# Antibody Fv design against a Pseudomonadota protein-tyrosine-phosphatase

## The starting interface

The starting design is an antibody Fv modelled against a protein-tyrosine-phosphatase from Pseudomonadota. All structures and binding outcomes here are computational estimates, and none has been measured.

Target sequence: MKKNIDLKILFVCMSNTGRSPLAEAVLKSKLQEQQILEGVCVASAGLCLNEYGRGIDTRLKRIALSKGYFLDTHRSKGIISDDFENYDYILAMDWDNLAMLQRVCPKKYAHKLHLLMRFAQKSVNATLADPDDHGFRGYDVVLSGIEDACNGLVEVILDKVSKVA

Starting design: VH: EVQLLESGGGLVQPGGSLRLSCAASGFDIDNYEMTWVRQAPGKGLEWVSSINEFIGNKYYADSVKGRFTISRDNSKNTLYLQMNSLRAEDTAVYYCAKEPDEEGSPWAFDLWGRGTLVTVSS VL: DIQMTQSPSSLSASVGDRVTITCRASQSIYSGLNWYQQKPGKAPKLLIYAASNLESGVPSRFSGSGSGTDFTLTISSLQPEDFATYYCQQAQRALITFGQGTKLEIK

This is the structural model for those sequences.
């Protein structure tokens, strides 16, 4: 197997205690299953600076664990200016996340900003629903959407590996 | 110079087929979600089909699903629309369009071709 | 499908007027709305994307506002070149839809 390309993916939501660390864990798990995780840097960050060092929302951690995703070691962190240069893809969860990223992202790196759900294989929606909008079942919907988008991301990554070969 | 140029329109009988082409210059189409939009004479804009840049998903309006196929040939830097089982209501100017360079993929269309006319009549 | 309804269907105005055009979505599209200008015989031109962001090269007299279901395009001081048909377009869901258009005519 040829050595993978150096690809860096950053998931972003508001607090880095929900959607973005879940997306990080899901993508890492899928890349591990494909045995290509070594060539890919996957991380997550938040846009809200008031929530550093927090763990994942307990309800979300429970739902993720039931699907085999482990989030116990995650601690929330803020996006920093170097992230725009260092990452190849910076993936927002919704329009509010994207708007905030657009305000702080240097123009030369703006092409790296994308809505995560544009990678989804099945969903036709541009955004990943806020779990608070749907009560307890909102976490299942969010996880399902993240899995869909991460399946698409895996295909993009595998295609890049085959072209390098 | 960044541009899109549609071709392949013309007069066709109901039930016939046409293939539209959209040649891109100044950029690589595989970096953008590409879209077909049509406009019947004197009418508004109607989205027809899109092809996603990341995973290649294809989307179709209900009015054309099963009859039209969007595709691209990256080696020719060209977008295609295969139109089968054409009907009178498919008569329109067909535009190709691309999403902006900046700010990801929010289904906005910042570059359009000049359009190619398809007329379906007996 | 998300239906987009523009108001008014047509509008007469004079150079220098302030003009507003509204667009309503049948369900929330958050900020996923774009505005286009189209002159006769020409392709549409993007003016505003994501509800309020001005496209590069578009004059600052154009502005967009709104979120959810109700959106507005404003031209602060109408110029002769602004007489055209204007379309809104939702960008929240893949079955992309346009409003029916608003024709802006010289008074």
């Amino acid at each position: 197997m040829k050595k993978n390309i150096d690809l860096k993916i950053l998931f972003v939501c508001m607090s880095n205690t929900g959607r973005s660390p879940l997306a990080e864990a899901v993508l890492k798990s899928k890349l591990q299953e494909q045995q290509i995780l070594e060539g890919v840097c996957v991380a997550s960050a938040g846009l809200c600076l008031n929530e550093y060092g927090r763990g994942i929302d307990t309800r979300l951690k429970r739902i993720a664990l039931s699907k085999g995703y482990f989030l116990d070691t995650h601690r929330s962190k803020g996006i920093i200016s170097d992230d725009f240069e260092n990452y190849d893809y910076i993936l927002a969860m919704d329009w509010d996340n994207l708007a905030m990223l657009q305000r702080v992202c240097p123009k030369k790196y703006a092409h790296k900003l994308h809505l995560l759900m544009r990678f989804a294989q099945k969903s036709v929606n541009a955004t990943l629903a806020d779990p608070d909008d749907h009560g307890f079942r909102g976490y299942d919907v969010v996880l399902s959407g993240i899995e869909d988008a991460c399946n698409g991301l895996v295909e993009v990554i595998l295609d890049k590996v085959s072209k390098v070969a | 110079e960044v541009q899109l140029l549609e071709s392949g329109g013309g007069l066709v009988q109901p039930g016939g087929s046409l293939r539209l082409s959209c040649a891109a210059s100044g950029f690589d189409i595989d970096n953008y979600e590409m879209t077909w939009v049509r406009q019947a004479p004197g009418k508004g804009l109607e989205w027809v089909s899109s092809i996603n840049e990341f995973i290649g998903n294809k989307y179709y309006a209900d009015s054309v699903k099963g009859r039209f196929t969007i595709s691209r040939d990256n080696s020719k830097n060209t977008l295609y629309l295969q139109m089968n089982s054409l009907r009178a209501e498919d008569t329109a100017v067909y535009y190709c369009a691309k999403e902006p360079d900046e700010e990801g993929s929010p289904w906005a269309f910042d570059l359009w071709g000049r359009g190619t006319l398809v007329t379906v009549s007996s | 499908d998300i239906q987009m309804t523009q108001s008014p269907s047509s509008l007469s105005a004079s150079v220098g007027d302030r003009v507003t055009i509204t667009c309503r979505a049948s369900q929330s599209i958050y900020s996923g709305l774009n505005w286009y200008q189209q002159k006769p015989g020409k392709a549409p031109k993007l003016l505003i994307y994501a509800a309020s962001n001005l496209e590069s090269g578009v004059p600052s007299r154009f502005s967009g506002s709104g979120s959810g279901t109700d959106f507005t395009l404003t031209i602060s001081s109408l110029q002769p070149e602004d007489f055209a048909t204007y379309y809104c377009q939702q960008a929240q869901r893949a079955l992309i839809t346009f409003g029916q258009g608003t024709k802006l005519e010289i008074k």

Numbering runs sequentially along each chain. Binder residues are labelled VH or VL, and unlabelled ones belong to the target.

VH Glu33 and VH Glu99 form salt bridges with Arg118, while CDR-H2 lies against the stretch from His114 to Gln121. VH Pro106 and VL Tyr30 rest on Trp95, and CDR-L3 pairs its backbone with the target loop at Val124 and Ala126.

Each step alters the template, meaning the best design so far, and is compared with it. Changes carry forward only when they make a new template.

## CDR-H2 and the loops around Trp95

The first step puts leucine in place of VH Phe54, proline in place of VH Ile55 and serine in place of VH Pro106. The phenylalanine lies against His114, Arg118 and Phe119, the isoleucine against Gln121 and Gly152, and the proline against Trp95. Predicted affinity decreases sharply. No reliable pose emerges, perhaps because nonpolar packing is disturbed in separate patches at once.

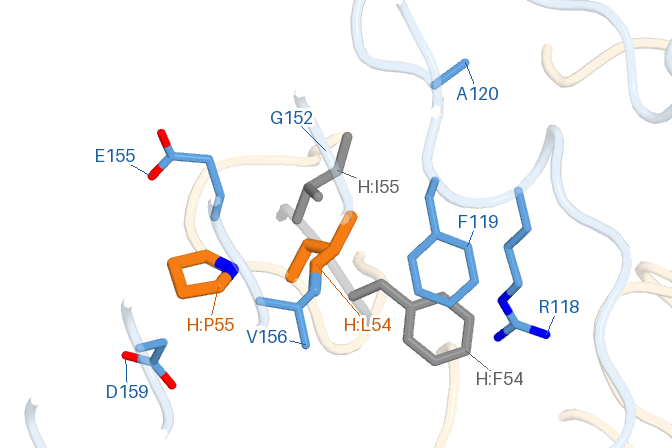
Leucine in place of VH Phe54 and proline in place of VH Ile55 near Arg118, Phe119 and Gly152, with old side chains gray, new ones orange and target residues blue. Dashes in these pictures mark polar contacts in a single prediction; the text counts only contacts that most of the models share.

Next come tyrosine in place of VH Phe54 and tryptophan in place of VL Tyr30, which rests on Trp95. Predicted binding is greatly reduced. Both new rings keep the old contacts and the tyrosine hydrogen-bonds to His114, though VL Arg93 leaves Val124. These contacts do little to explain so large a drop.

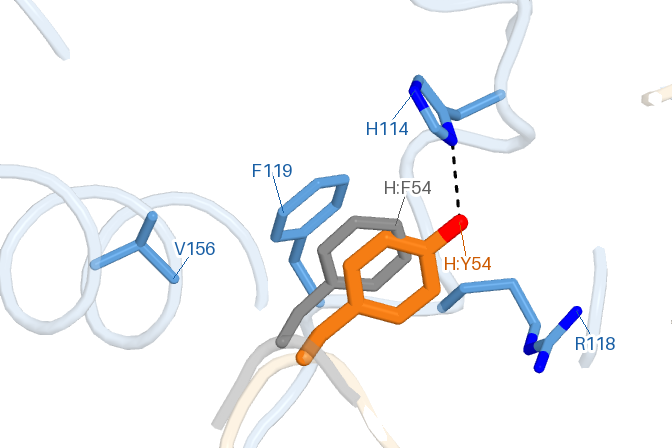
Tyrosine in place of VH Phe54, with His114, Arg118 and Phe119.

Threonine in place of VH Ser105, which grazes Arg118, is paired with phenylalanine in place of VL Ala94, which sits on Val124 and bonds to its backbone. Predicted binding is essentially unchanged. The threonine hydrogen-bonds to Gln102 and the phenylalanine keeps the alanine's contacts, while VH Asn57 loses its bond to Ala120. Gain and loss may cancel.

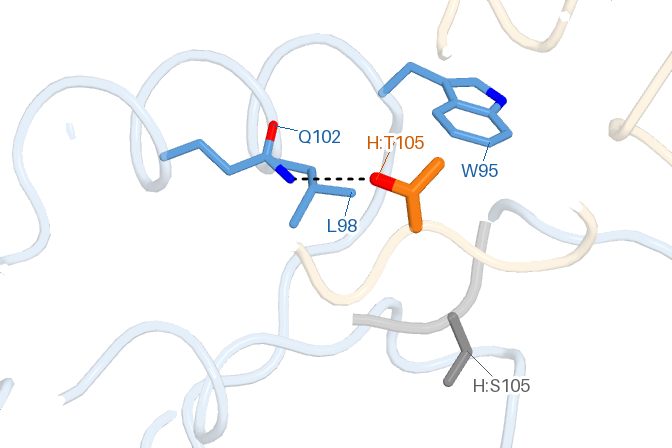
Threonine in place of VH Ser105 near Trp95, Leu98 and Gln102, with the old binder overlaid on the new pose.

With isoleucine in place of VH Pro106 and leucine in place of VL Tyr30, two residues lying on Trp95 change together. A large decrease in predicted affinity follows, and the pose is uncertain. Branched chains may fit the flat indole less well than rings, or CDR-H3 may need proline's stiffness.

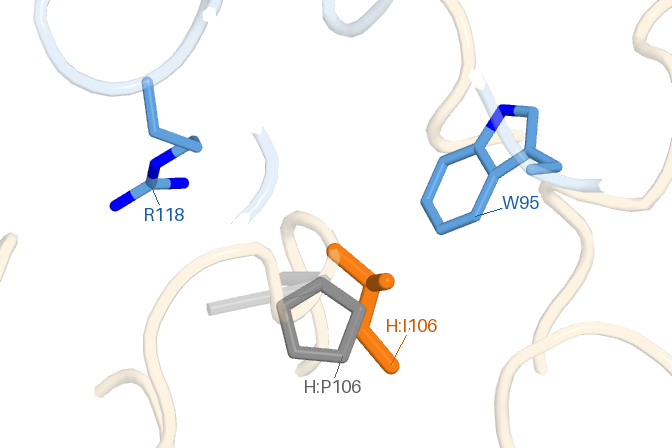
Isoleucine in place of VH Pro106, with Trp95 and Arg118.

Another step tries isoleucine in place of VH Phe54, serine in place of VH Gly104 and proline in place of VH Ser105. The glycine shares a backbone hydrogen bond with Leu113, and the old serine brushes Arg118. Predicted binding is much reduced, with no dependable placement. Losing the aromatic ring and restricting the CDR-H3 backbone are both plausible causes.

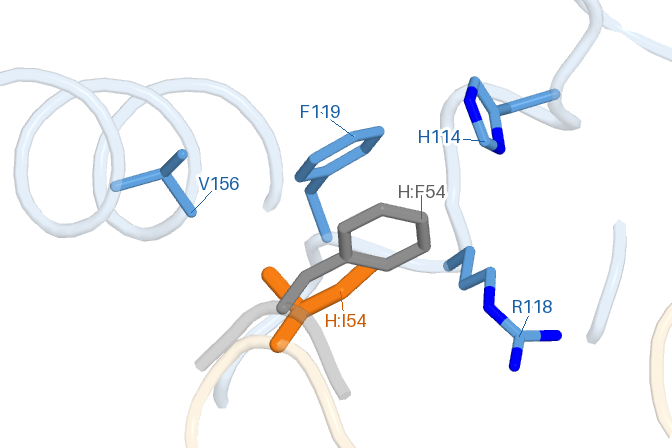
Isoleucine in place of VH Phe54, with His114, Arg118 and Phe119.

## Arg118 and its surroundings

Serine goes in place of VH Tyr59, which skims Ala120, Ser123 and Val124, and leucine in place of VH Glu99, a salt-bridge partner of Arg118. Predicted affinity decreases steeply. The complex cannot be placed with confidence. Leucine cannot balance the arginine's charge, a likely cost, although the missing tyrosine may also matter.

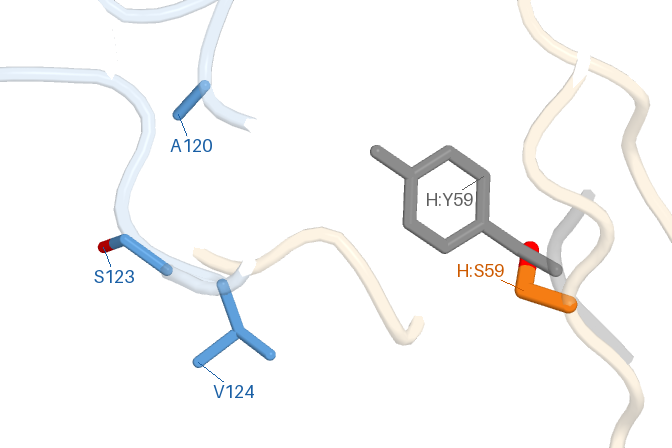
Serine in place of VH Tyr59, with Ala120, Ser123 and Val124.

Within CDR-H2, the next step has tyrosine in place of both VH Asn52 and VH Phe54, and valine in place of VH Asn57. VH Asn52 bonds to the backbone of Arg118 beside the phenylalanine, and VH Asn57 to that of Ala120 and Gln121. Predicted binding is heavily reduced and the pose unresolved. Valine's side chain cannot hydrogen-bond, and the larger tyrosines may crowd the loop.

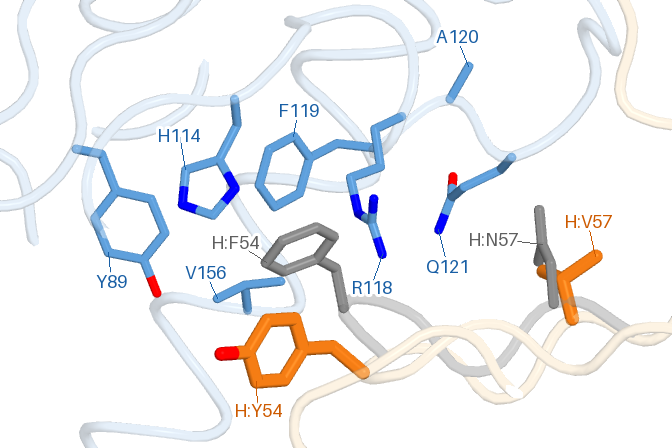
Tyrosine in place of VH Phe54 and valine in place of VH Asn57, near His114, Arg118, Phe119 and Gln121.

Isoleucine in place of VH Asn52 comes with leucine in place of VL Gly32 and valine in place of VL Ala50. The asparagine holds the Arg118 backbone, the glycine just reaches Trp95, and the alanine lies against it. Predicted affinity decreases greatly, and no trustworthy pose is found. The lost polar group or extra bulk beside Trp95 could be responsible.

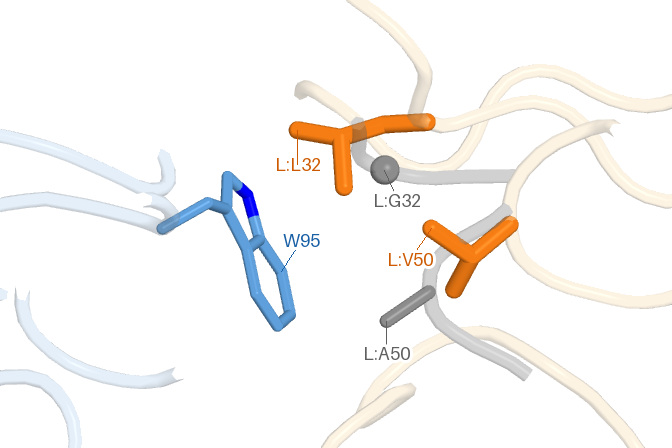
Leucine in place of VL Gly32 and valine in place of VL Ala50, with Trp95.

## CDR-L3 and CDR-H3

Serine in place of VL Arg93 accompanies phenylalanine in place of VL Ala94, where both old residues contact Val124. Predicted binding is greatly improved, and this design becomes the template. The phenylalanine keeps the backbone bond and spreads over Met117, Val124, Asn125 and Ala126, while the serine only brushes Val124. VH Trp107 gains Trp95 and Leu115, the VH Gly104 backbone bonds to Gln102, and VH Asn57 releases Ala120. The same phenylalanine brought no net gain alongside VH Thr105, so its effect seems to depend on context. The smaller serine may let it settle.

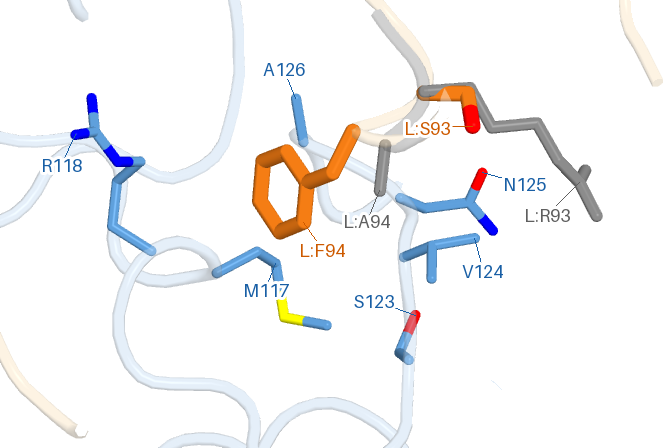
Phenylalanine in place of VL Ala94 and serine in place of VL Arg93, with Met117, Val124, Asn125 and Ala126.

The following step puts tyrosine in place of VH Asp101, glycine in place of VH Glu102 and glutamate in place of VL Gln92. Both VH acids make only slight contact with His111, while the glutamine hydrogen-bonds to Trp95, Thr127 and the Ala126 backbone. Predicted affinity increases, and all three changes enter the template. The tyrosine packs against His111, the glycine makes only glancing contacts, and the glutamate keeps the bonds while also resting on Thr127. Closer packing may explain the gain, though no change is tested alone.

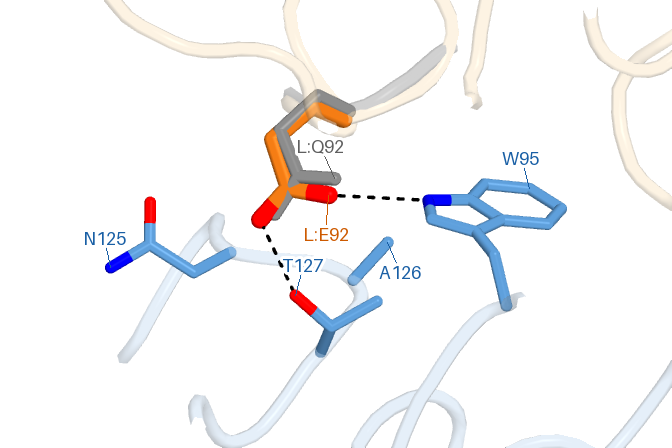
Glutamate in place of VL Gln92, with Trp95, Ala126 and Thr127.

Then come glycine in place of VH Tyr59, proline in place of VH Glu103 and valine in place of VL Ser93. The glutamate lies along Lys107, and the other two graze Val124. Predicted binding is strongly reduced. The pose shifts, bringing the proline onto Phe119 and Val156. New bonds form, but VH Asn52 and VH Glu53 lose Arg118, and VH Phe54 leaves His114. Displacing CDR-H2 probably outweighs the gains.

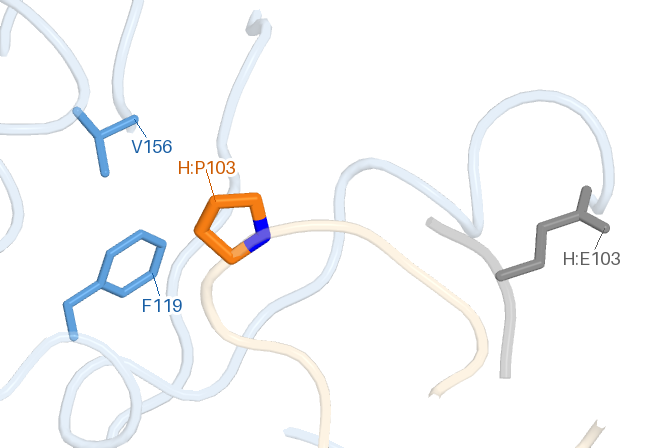
Proline in place of VH Glu103 near Phe119 and Val156, with the old binder overlaid on the new pose.

## The rim of the site

Threonine in place of VH Ile55 is combined with leucine in place of VL Tyr30. In this template the isoleucine covers Phe119, Gln121 and Gly152, and the tyrosine sits on Ala129. Predicted affinity decreases markedly. The threonine retains only Phe119, the leucine contacts Trp95 instead, and VH Asn57 trades Gln121 for Ala120. The smaller side chains probably cover the surface less well.

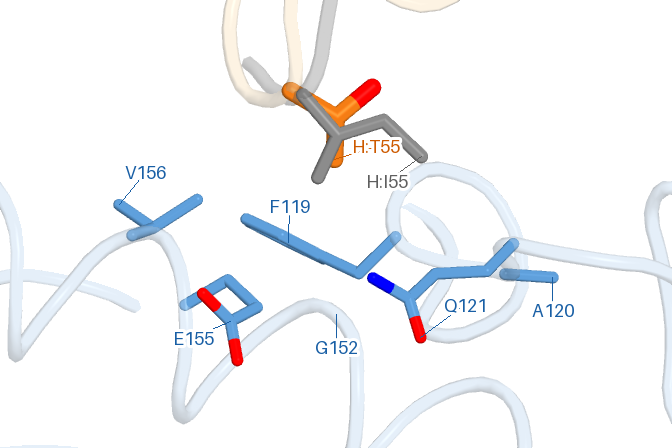
Threonine in place of VH Ile55, with Phe119, Gln121 and Gly152.

Serine in place of VH Asn52 is tried with arginine in place of both VH Tyr101 and VH Ser105. The old residues respectively bond to the Arg118 backbone, lie on His111 and skim Trp95. Predicted binding is much reduced. The new serine makes no lasting contact, the arginines merely graze His111 and Gln102, and VH Glu103 leaves Lys107. Added positive charge may be unwelcome near Lys107 and Arg118, and the lost backbone bond may contribute.

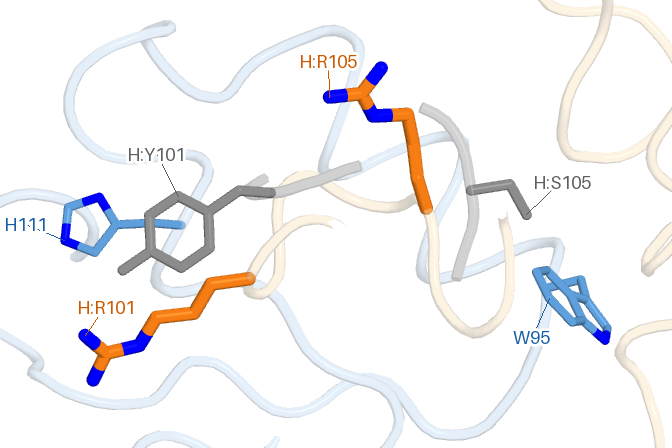
Arginine in place of VH Tyr101 and of VH Ser105, with Trp95 and His111.

Phenylalanine in place of VH Tyr101, which lies on His111, comes with asparagine in place of VL Ser31, which lightly touches Trp95 and Asp96. Predicted affinity decreases, and the template stays. The ring still meets His111 and the asparagine hydrogen-bonds to Asp96, so the contacts leave the decline unexplained.

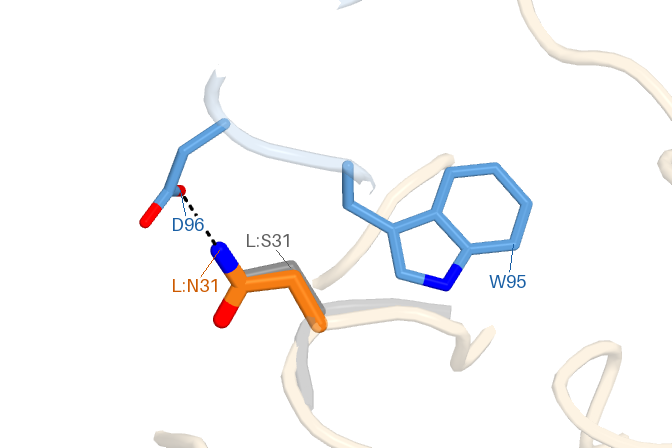
Asparagine in place of VL Ser31, with Trp95 and Asp96.

## The whole complex

The best design overall carries VH Tyr101, VH Gly102, VL Glu92, VL Ser93 and VL Phe94. Its predicted binding is greatly improved over the start, and its interface is modelled with confidence.

Final design: VH: EVQLLESGGGLVQPGGSLRLSCAASGFDIDNYEMTWVRQAPGKGLEWVSSINEFIGNKYYADSVKGRFTISRDNSKNTLYLQMNSLRAEDTAVYYCAKEPYGEGSPWAFDLWGRGTLVTVSS VL: DIQMTQSPSSLSASVGDRVTITCRASQSIYSGLNWYQQKPGKAPKLLIYAASNLESGVPSRFSGSGSGTDFTLTISSLQPEDFATYYCQQAESFLITFGQGTKLEIK

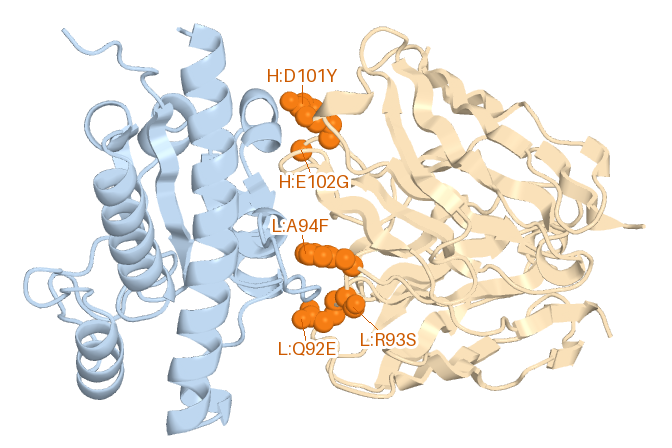
The whole final complex, with the target pale blue, the binder pale orange and side chains that differ from the start as orange spheres.

## What this target wants

The predictions favor acids around Arg118, here VH Glu53 and VH Glu99, and backbone hydrogen bonds from VH Asn52 and VH Asn57. The Phe119 patch suits aromatic VH Phe54 and nonpolar VH Ile55. Trp95 is held by VH Pro106 and VH Trp107, with a hydrogen bond from VL Glu92. The Val124 loop favors backbone pairing with CDR-L3 and a ring at VL 94 beside a small residue at VL 93. At the rim, VH Tyr101 suits His111 and VL Tyr30 covers Ala129.

Because changes always come in groups, the cautions apply to combinations. The predictions disfavor those that replace VH Asn52, VH Phe54, VH Glu99 or VL Tyr30, add bulk beside Trp95, or put arginines or new prolines into CDR-H3. An extra hydrogen bond is no guarantee of higher predicted affinity.